# A nanobody on the helices of FAM136A

The starting design is a nanobody (VHH) modelled with all three binding loops, CDR1, CDR2 and CDR3, against a helical surface of FAM136A from flowering plants (Mesangiospermae). All structures and outcomes here are computational predictions, untested by experiment.

Target sequence: MDHAGSMEERIVADRIRKKLEEVNVAAHKHLEGVQDHVNFTLQKEYFKCAHDCFDRRRTQEGITSCVENCGVPALSANNVVETEMAKFQERLNRSLMVCQDKFEAAKLQKMKTDATNELESCVNRSIDDSIRVLPHLVEQIKSTINMK

Starting binder: EVQLVESGGGLVQPGGSLRLSCAASGRIPVFFSMAWYRQAPGKGRELVAGITLSGRTAYADSVKGRFTISRDNAKNTLYLQMNSLRPEDTAVYYCAASVIFDSDPDSSSDSGYDYWGQGTLVTVSS

Backbone model:
């Protein structure tokens, strides 16, 4: 009995699981360019900048300070990415909390409505809406870190 | 692929404390339920505590008042603060997570969890 109802629920749960993975894949895909920029371009610029800090007209303390300043762009870019992706995660979690609350309410009412299918629809909308935001969020990140 | 990795286990005296952590890999992992399970030698795996995305918690009777489950949704990390540890708390502790909205964190059934960590050993010994 519970196995038969559980089978339909397992099928829907598997679709939801795959849908939730879509946002993770999309986030990696859209961030590839930013991650490459930080790991290669900004790192290369750091070493070039640090190389030029070694000038006989500077004291040792002056060289150290110069080199430390060269690292600011990469550090700042990493901070921007982590901050914006944390905000994205929180917005997505709040949207999915709504889906969870609706599902629990539907279960309490024991309506003829298929609570599991309504849950799937809610999750699909939340994930699709979040994925649509990703290109715009990434463009904002690129602008903030002066990537072009 | 999402992976769960536990840490924080170890050897502790009776009455001591440990804090377990479980980190989820991936950029945007989402779990509607997370839980700690434990398995003592020769015993079945049992629920210790569960927590939902919205923060509702449930605890096994044997740990109520001593253990606290929490999660940091922004970091995708699950925690278990274990206080007043007893020798009977000795077990391998597993982190589990589910994308299924079956919302009863009191359920002892482990069949509703999609992802499992490798476990971290906690030994409480005088």

Numbering runs sequentially along each chain rather than by an antibody scheme. In CDR1, Ile28 rests against target Val23, Met85 and Phe88, while Val30 and Phe32 cover target Leu20 and Leu96. In CDR2, Leu53 lies on target Asn93, Leu96 and Met97, and Arg56 pairs with target Glu104. CDR3 reaches from target Ala13 across to target Phe103 and Leu119.

Substitutions are always in the binder. Each variant is made from, and compared with, the best design so far, called the incumbent.

## The loops on the helical face

What does p.Asp102Phe do in CDR3? The variant is predicted to bind more weakly. Binder Asp102 forms a salt bridge with target Lys107, which phenylalanine cannot replace. That loss is a plausible cause, although the variant cannot be placed reliably on the target.

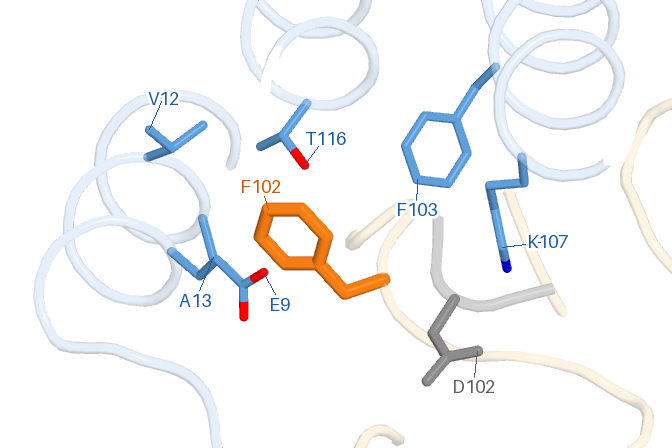
The site of p.Asp102Phe, with the old side chain gray, the new one orange, and target residues including Glu9, Phe103 and Lys107 blue. Here and below, any dashes link polar atoms that lie close in one sampled model; some don't hold up in repeat predictions, and the text doesn't count them.

How does p.Val30Tyr fare in CDR1? It comes out behind in the prediction. Binder Val30 sits against target Leu20 and Leu96, where a larger ring with a polar tip may fit poorly. No dependable pose is available to check this.

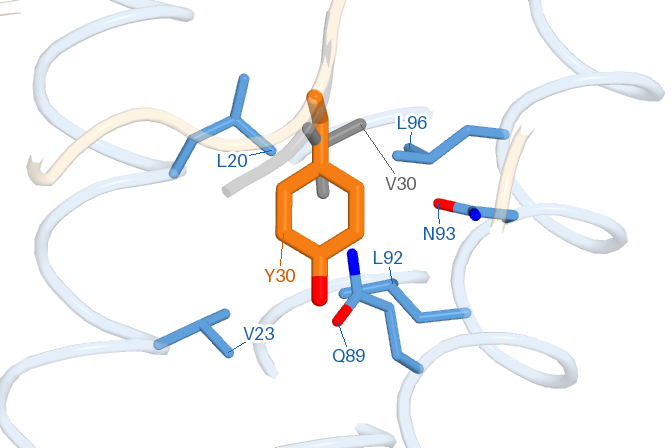
Binder p.Val30Tyr among target Leu20, Val23, Leu92 and Leu96.

What follows from p.Ser54Ala in CDR2? The substitution is predicted to be neutral and is not kept. Binder Ser54 only grazes target Met97 and Gln100, suggesting that its hydroxyl contributes little. Alanine makes a backbone hydrogen bond to target Gln100, while binder Phe101 loses contact with target Phe103.

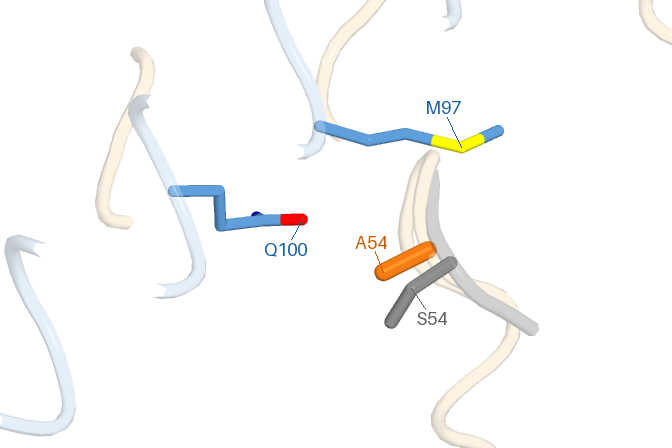
Binder p.Ser54Ala beside target Met97 and Gln100.

What happens when p.Pro29Asp in CDR1 joins p.Thr52Ala in CDR2? Predicted binding is about the same, so the starting design stays. Binder Asp29 makes a backbone hydrogen bond to target Gln89, and Ala52 gives up threonine's faint contact with target Gln100. Binder Arg27 gains a salt bridge to target Glu21 as Arg56 loses its own to target Glu104, so the changes may cancel.

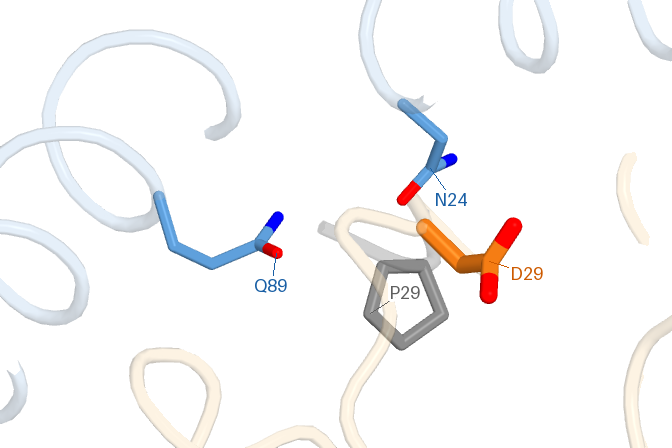
Binder p.Pro29Asp with target Asn24 and Gln89.

How do p.Leu53Phe in CDR2 and p.Phe101Gln in CDR3 act together? The predicted effect is negative. One enlarges a side chain resting on target Leu96 and Met97; the other removes a ring from target Cys99, Gln100, Phe103 and Leu119. Either could spoil nonpolar packing, but the variant's position is too uncertain to tell.

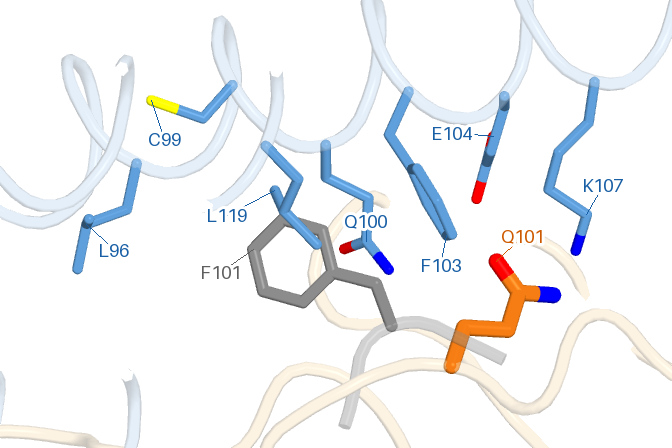
Binder p.Phe101Gln near target Cys99, Gln100, Phe103 and Leu119.

What is the effect of p.Ile28Asn in CDR1? It is predicted to destabilize the complex. The isoleucine occupies the hydrophobic patch of target Val23, Met85 and Phe88. Asparagine is similar in size but probably too polar for these neighbours, though no trustworthy pose emerges.

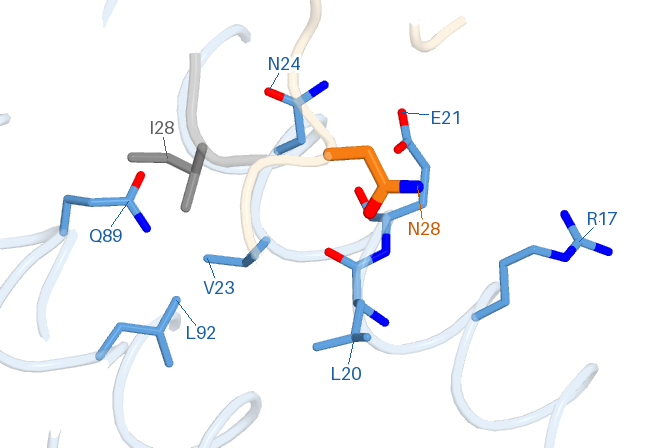
Binder p.Ile28Asn, laid onto the earlier design's pose, near target Leu20, Val23 and Asn24.

## Around target Gln100 and Gln89

What comes of pairing p.Ser54Gln with p.Phe101Pro? The variant is predicted to bind more tightly and becomes the incumbent. Binder Gln54 reaches further than serine, lying against target Gln100 and hydrogen bonding to target Asp101. Binder Pro101 retains contact with target Gln100, Phe103 and Leu119, and Phe32 now meets target Val123. The new hydrogen bond or a stiffer CDR3 could help, but the two effects cannot be separated.

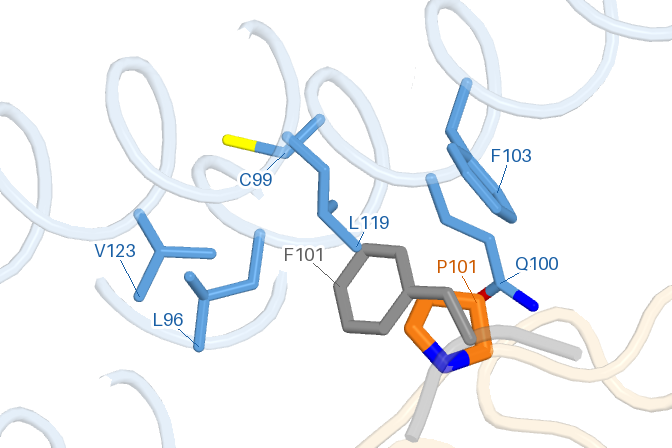
Binder p.Phe101Pro among target Gln100, Phe103, Leu119 and Val123.

How does p.Pro29Ser compare with this incumbent? It comes out level in the prediction and is not carried forward. Proline and serine both make a backbone hydrogen bond to target Gln89, which may be why the side chain matters little. Nearby, binder Val30 trades target Leu20 for Leu92.

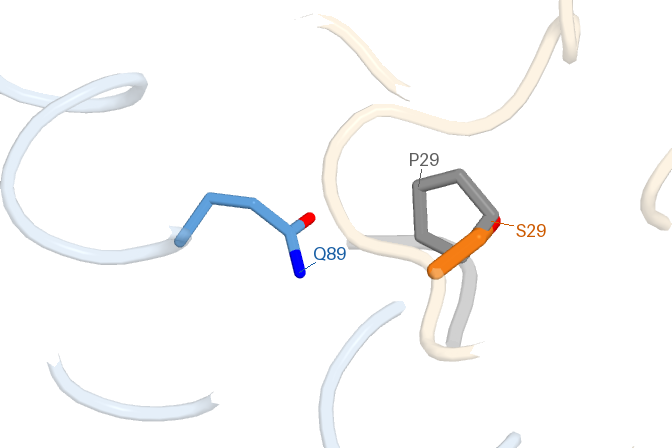
Binder p.Pro29Ser next to target Gln89.

What do p.Pro29Gln and p.Gln54Trp do in combination? They are predicted to be deleterious. Binder position 29 keeps its backbone bond to target Gln89. Trp54 lies on target Met97 and Gln100 but lacks the hydrogen bond to target Asp101, and binder Phe32 and Pro101 both lose target Gln100. This points toward the bulky tryptophan without isolating it.

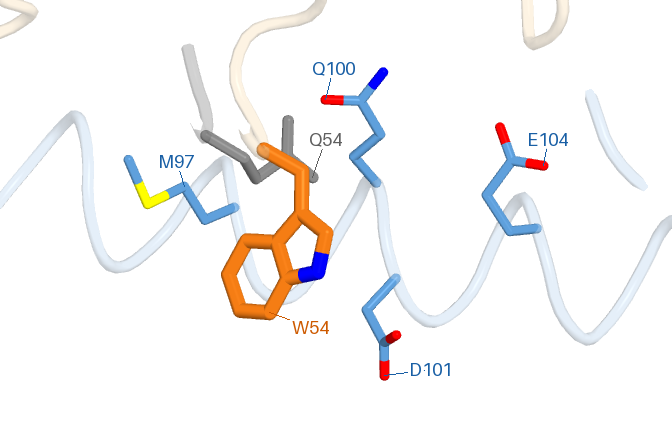
Binder p.Gln54Trp with target Met97, Gln100, Asp101 and Glu104.

## CDR3 and the nonpolar patches

What results from p.Ile100Leu with p.Ser103Leu in CDR3? The pair comes out ahead in the prediction, and both are kept. Binder Leu100 touches target Ala13 as isoleucine does, while Leu103 has no consistent contact where serine skims target Glu104 and Lys107. These contacts hardly explain the gain. The loop may settle differently, since binder Val99 gains target Ile16 and binder Asp114 gains target Arg17.

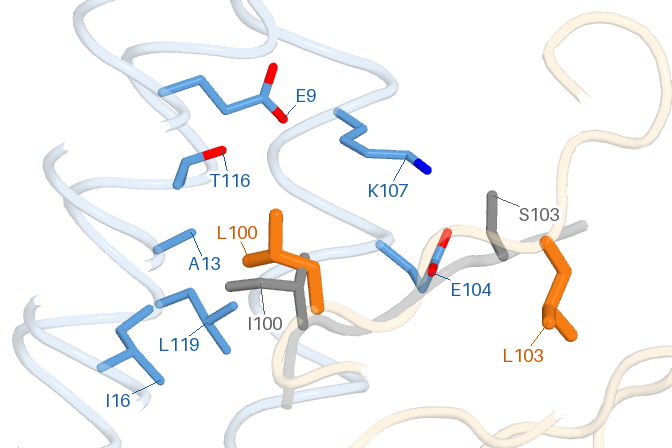
Binder p.Ile100Leu and p.Ser103Leu with target Ala13, Ile16, Glu104 and Lys107.

Where does a variant with p.Leu53His and p.Leu100Arg land? It falls far behind in the prediction. In the incumbent, binder Leu53 covers target Leu96 and Met97, and Leu100 covers target Ala13. Polar or charged replacements probably suit these surfaces poorly, but no clear binding arrangement is found, and neither substitution can be singled out.

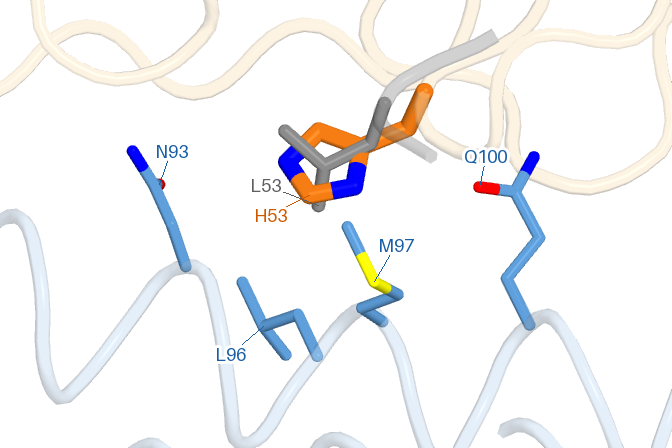
Binder p.Leu53His near target Asn93, Leu96, Met97 and Gln100.

What about p.Ile28Thr together with p.Thr52Ser? This variant is predicted to bind more weakly. Binder Thr28 keeps the backbone hydrogen bond to target Asn24 but loses isoleucine's packing against target Val23, Met85, Phe88 and Gln89. Binder Ser52 also lacks the hydrogen bond that Thr52 makes to target Gln100 in the incumbent. Lost hydrophobic contact would fit the earlier asparagine result, although both substitutions may contribute.

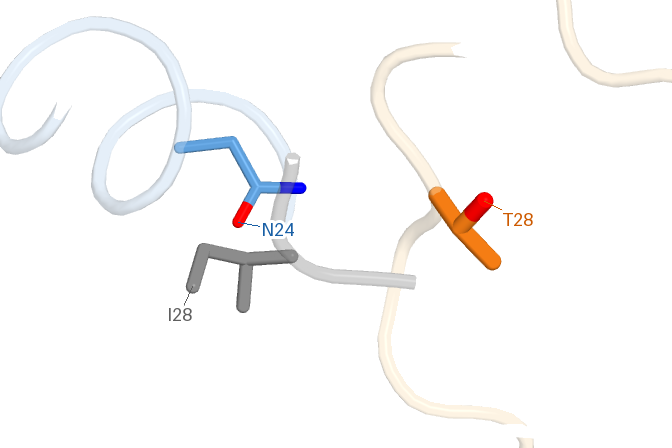
Binder p.Ile28Thr beside target Asn24, with the old binder laid onto the new pose.

## The target's charged residues and their neighbours

What does p.Gln54Lys change? It is predicted to stabilize the complex and joins the incumbent. Like glutamine, lysine lies along target Met97 and Gln100 and makes a backbone hydrogen bond to the latter. It also packs against target Asp101, where a salt bridge replaces the hydrogen bond. Because this substitution comes alone, the gain belongs to it, most likely through charge pairing.

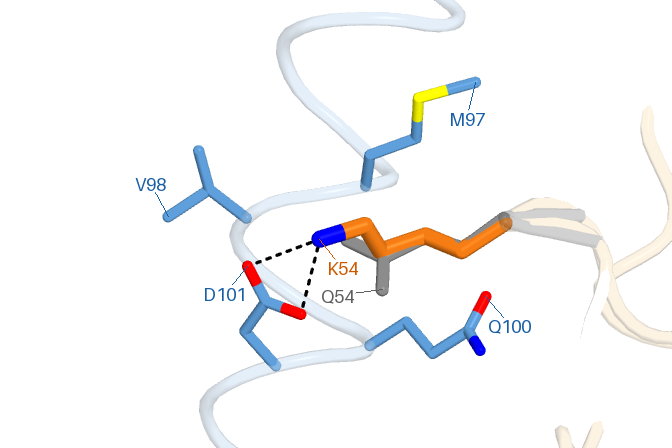
Binder p.Gln54Lys with target Met97, Gln100 and Asp101.

How does the design respond to p.Lys54Ala plus p.Asp102Phe? The predicted effect is strongly negative. The salt bridges to target Asp101 and Lys107 both disappear, and the binder shifts on the target. Binder Phe102 finds a broad surface that includes target Val12, Ala13, Phe103 and Leu119, yet this packing apparently cannot make up for what is lost.

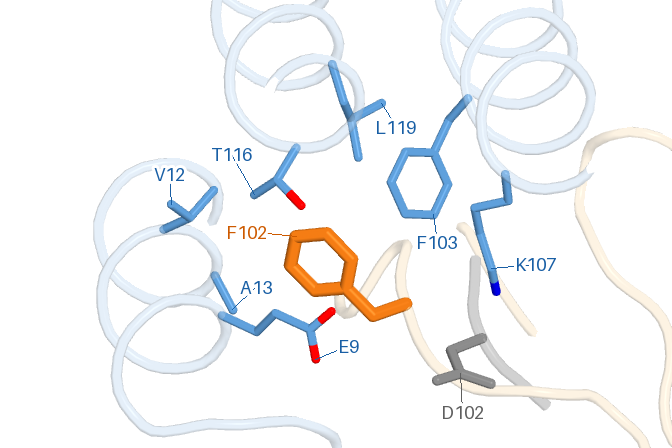
Binder p.Asp102Phe among target Val12, Ala13, Phe103, Lys107 and Leu119.

What if p.Lys54Ala is paired with p.Leu100Asp instead? The variant comes out behind the incumbent in the prediction. Binder Ala54 keeps the backbone bond to target Gln100 but cannot reach target Asp101. Binder Asp100 only brushes target Ala13, whereas leucine rests on target Glu9 and Ala13. An acid near that glutamate may add repulsion to the lost contacts.

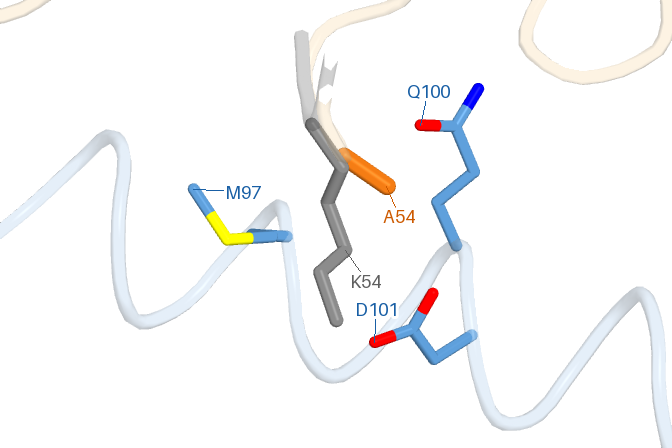
Binder p.Lys54Ala beside target Met97, Gln100 and Asp101.

And how do p.Leu100Asp and p.Asp102Phe fare together? They are predicted to be deleterious. Binder Asp100 still meets target Ala13, and Phe102 spreads over target Glu9, Val12, Phe103, Thr116 and Leu119. However, the bridge to target Lys107 is gone, and binder Phe32 loses target Leu119 and Val123. Added contact in one loop can thus accompany losses in another.

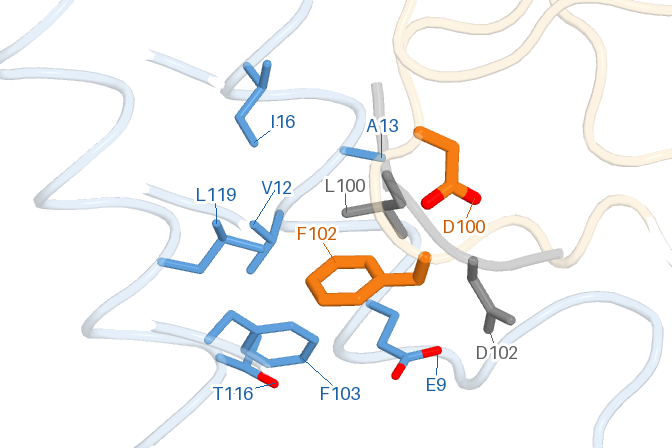
Binder p.Asp102Phe and p.Leu100Asp with target Glu9, Val12, Ala13 and Phe103.

What is the outcome of p.Phe32Ile in CDR1 with p.Arg56Glu in CDR2? The variant is predicted to bind far more weakly. Binder Phe32 spans target Leu20, Leu96, Cys99, Gln100, Leu119 and Val123, whereas isoleucine scarcely reaches the target. The charge reversal at binder position 56 removes the bridge to target Glu104, and binder Thr52 and Lys54 lose their hydrogen bonds to target Gln100. Both substitutions are plausible causes.

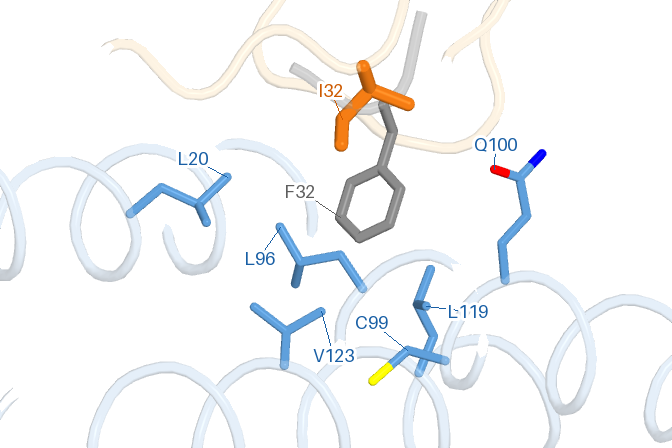
Binder p.Phe32Ile among target Leu20, Leu96, Cys99, Leu119 and Val123.

What does p.Lys54Ala do alongside p.Val99Gln in CDR3? The pair is predicted to destabilize the complex, and the incumbent stands. Alanine again forfeits the bridge to target Asp101. Binder Val99 contacts target Ala13, Ile16, Arg17 and Leu20, of which glutamine retains only Leu20. A compact nonpolar side chain may fit better there, though its share of the effect is unknown.

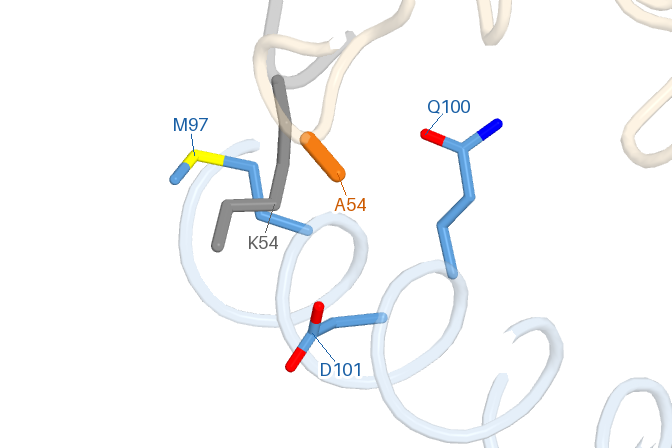
Binder p.Lys54Ala shown with target Met97, Gln100 and Asp101.

## The interface as a whole

The best design carries p.Ser54Lys, p.Ile100Leu, p.Phe101Pro and p.Ser103Leu. It comes out far ahead of the start in the prediction, and its interface is modelled with moderate confidence.

Final binder: EVQLVESGGGLVQPGGSLRLSCAASGRIPVFFSMAWYRQAPGKGRELVAGITLKGRTAYADSVKGRFTISRDNAKNTLYLQMNSLRPEDTAVYYCAASVLPDLDPDSSSDSGYDYWGQGTLVTVSS

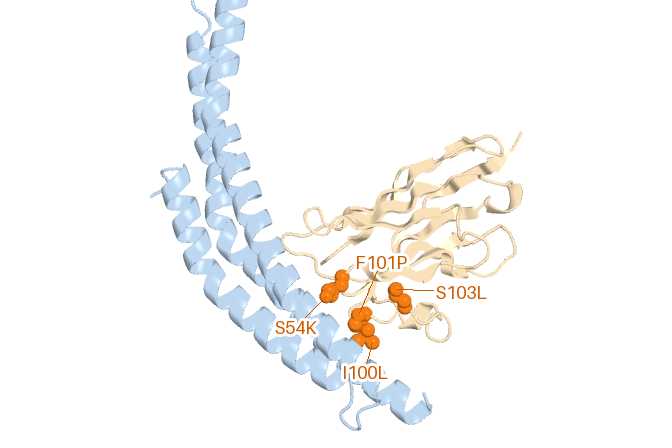
The whole final complex, with the target pale blue, the binder pale orange, and side chains that differ from the start as orange spheres.

The predictions favor a binder that covers the target's hydrophobic surface with closely fitting side chains. In CDR1, that means Ile28 on target Val23, Met85 and Phe88, a small Val30 on target Leu20 and Leu96, and aromatic Phe32 reaching toward target Leu119 and Val123. Binder Leu53, Val99, Leu100 and Pro101 extend the nonpolar cover, although the evidence for these and for Phe32 comes only from paired substitutions.

Around this core, the predictions favor complementary charges: binder Lys54 opposite target Asp101, binder Asp102 opposite target Lys107 and, less certainly, binder Arg56 opposite target Glu104. Binder position 29, which interacts through its backbone, appears more tolerant.

They disfavor polar residues at binder position 28, tyrosine at 30, and phenylalanine in place of the acid at 102, even where the ring adds contact. Variants that put a charge at binder position 100, replace Leu53 or exchange Lys54 for alanine also fall behind, though always in the company of another substitution.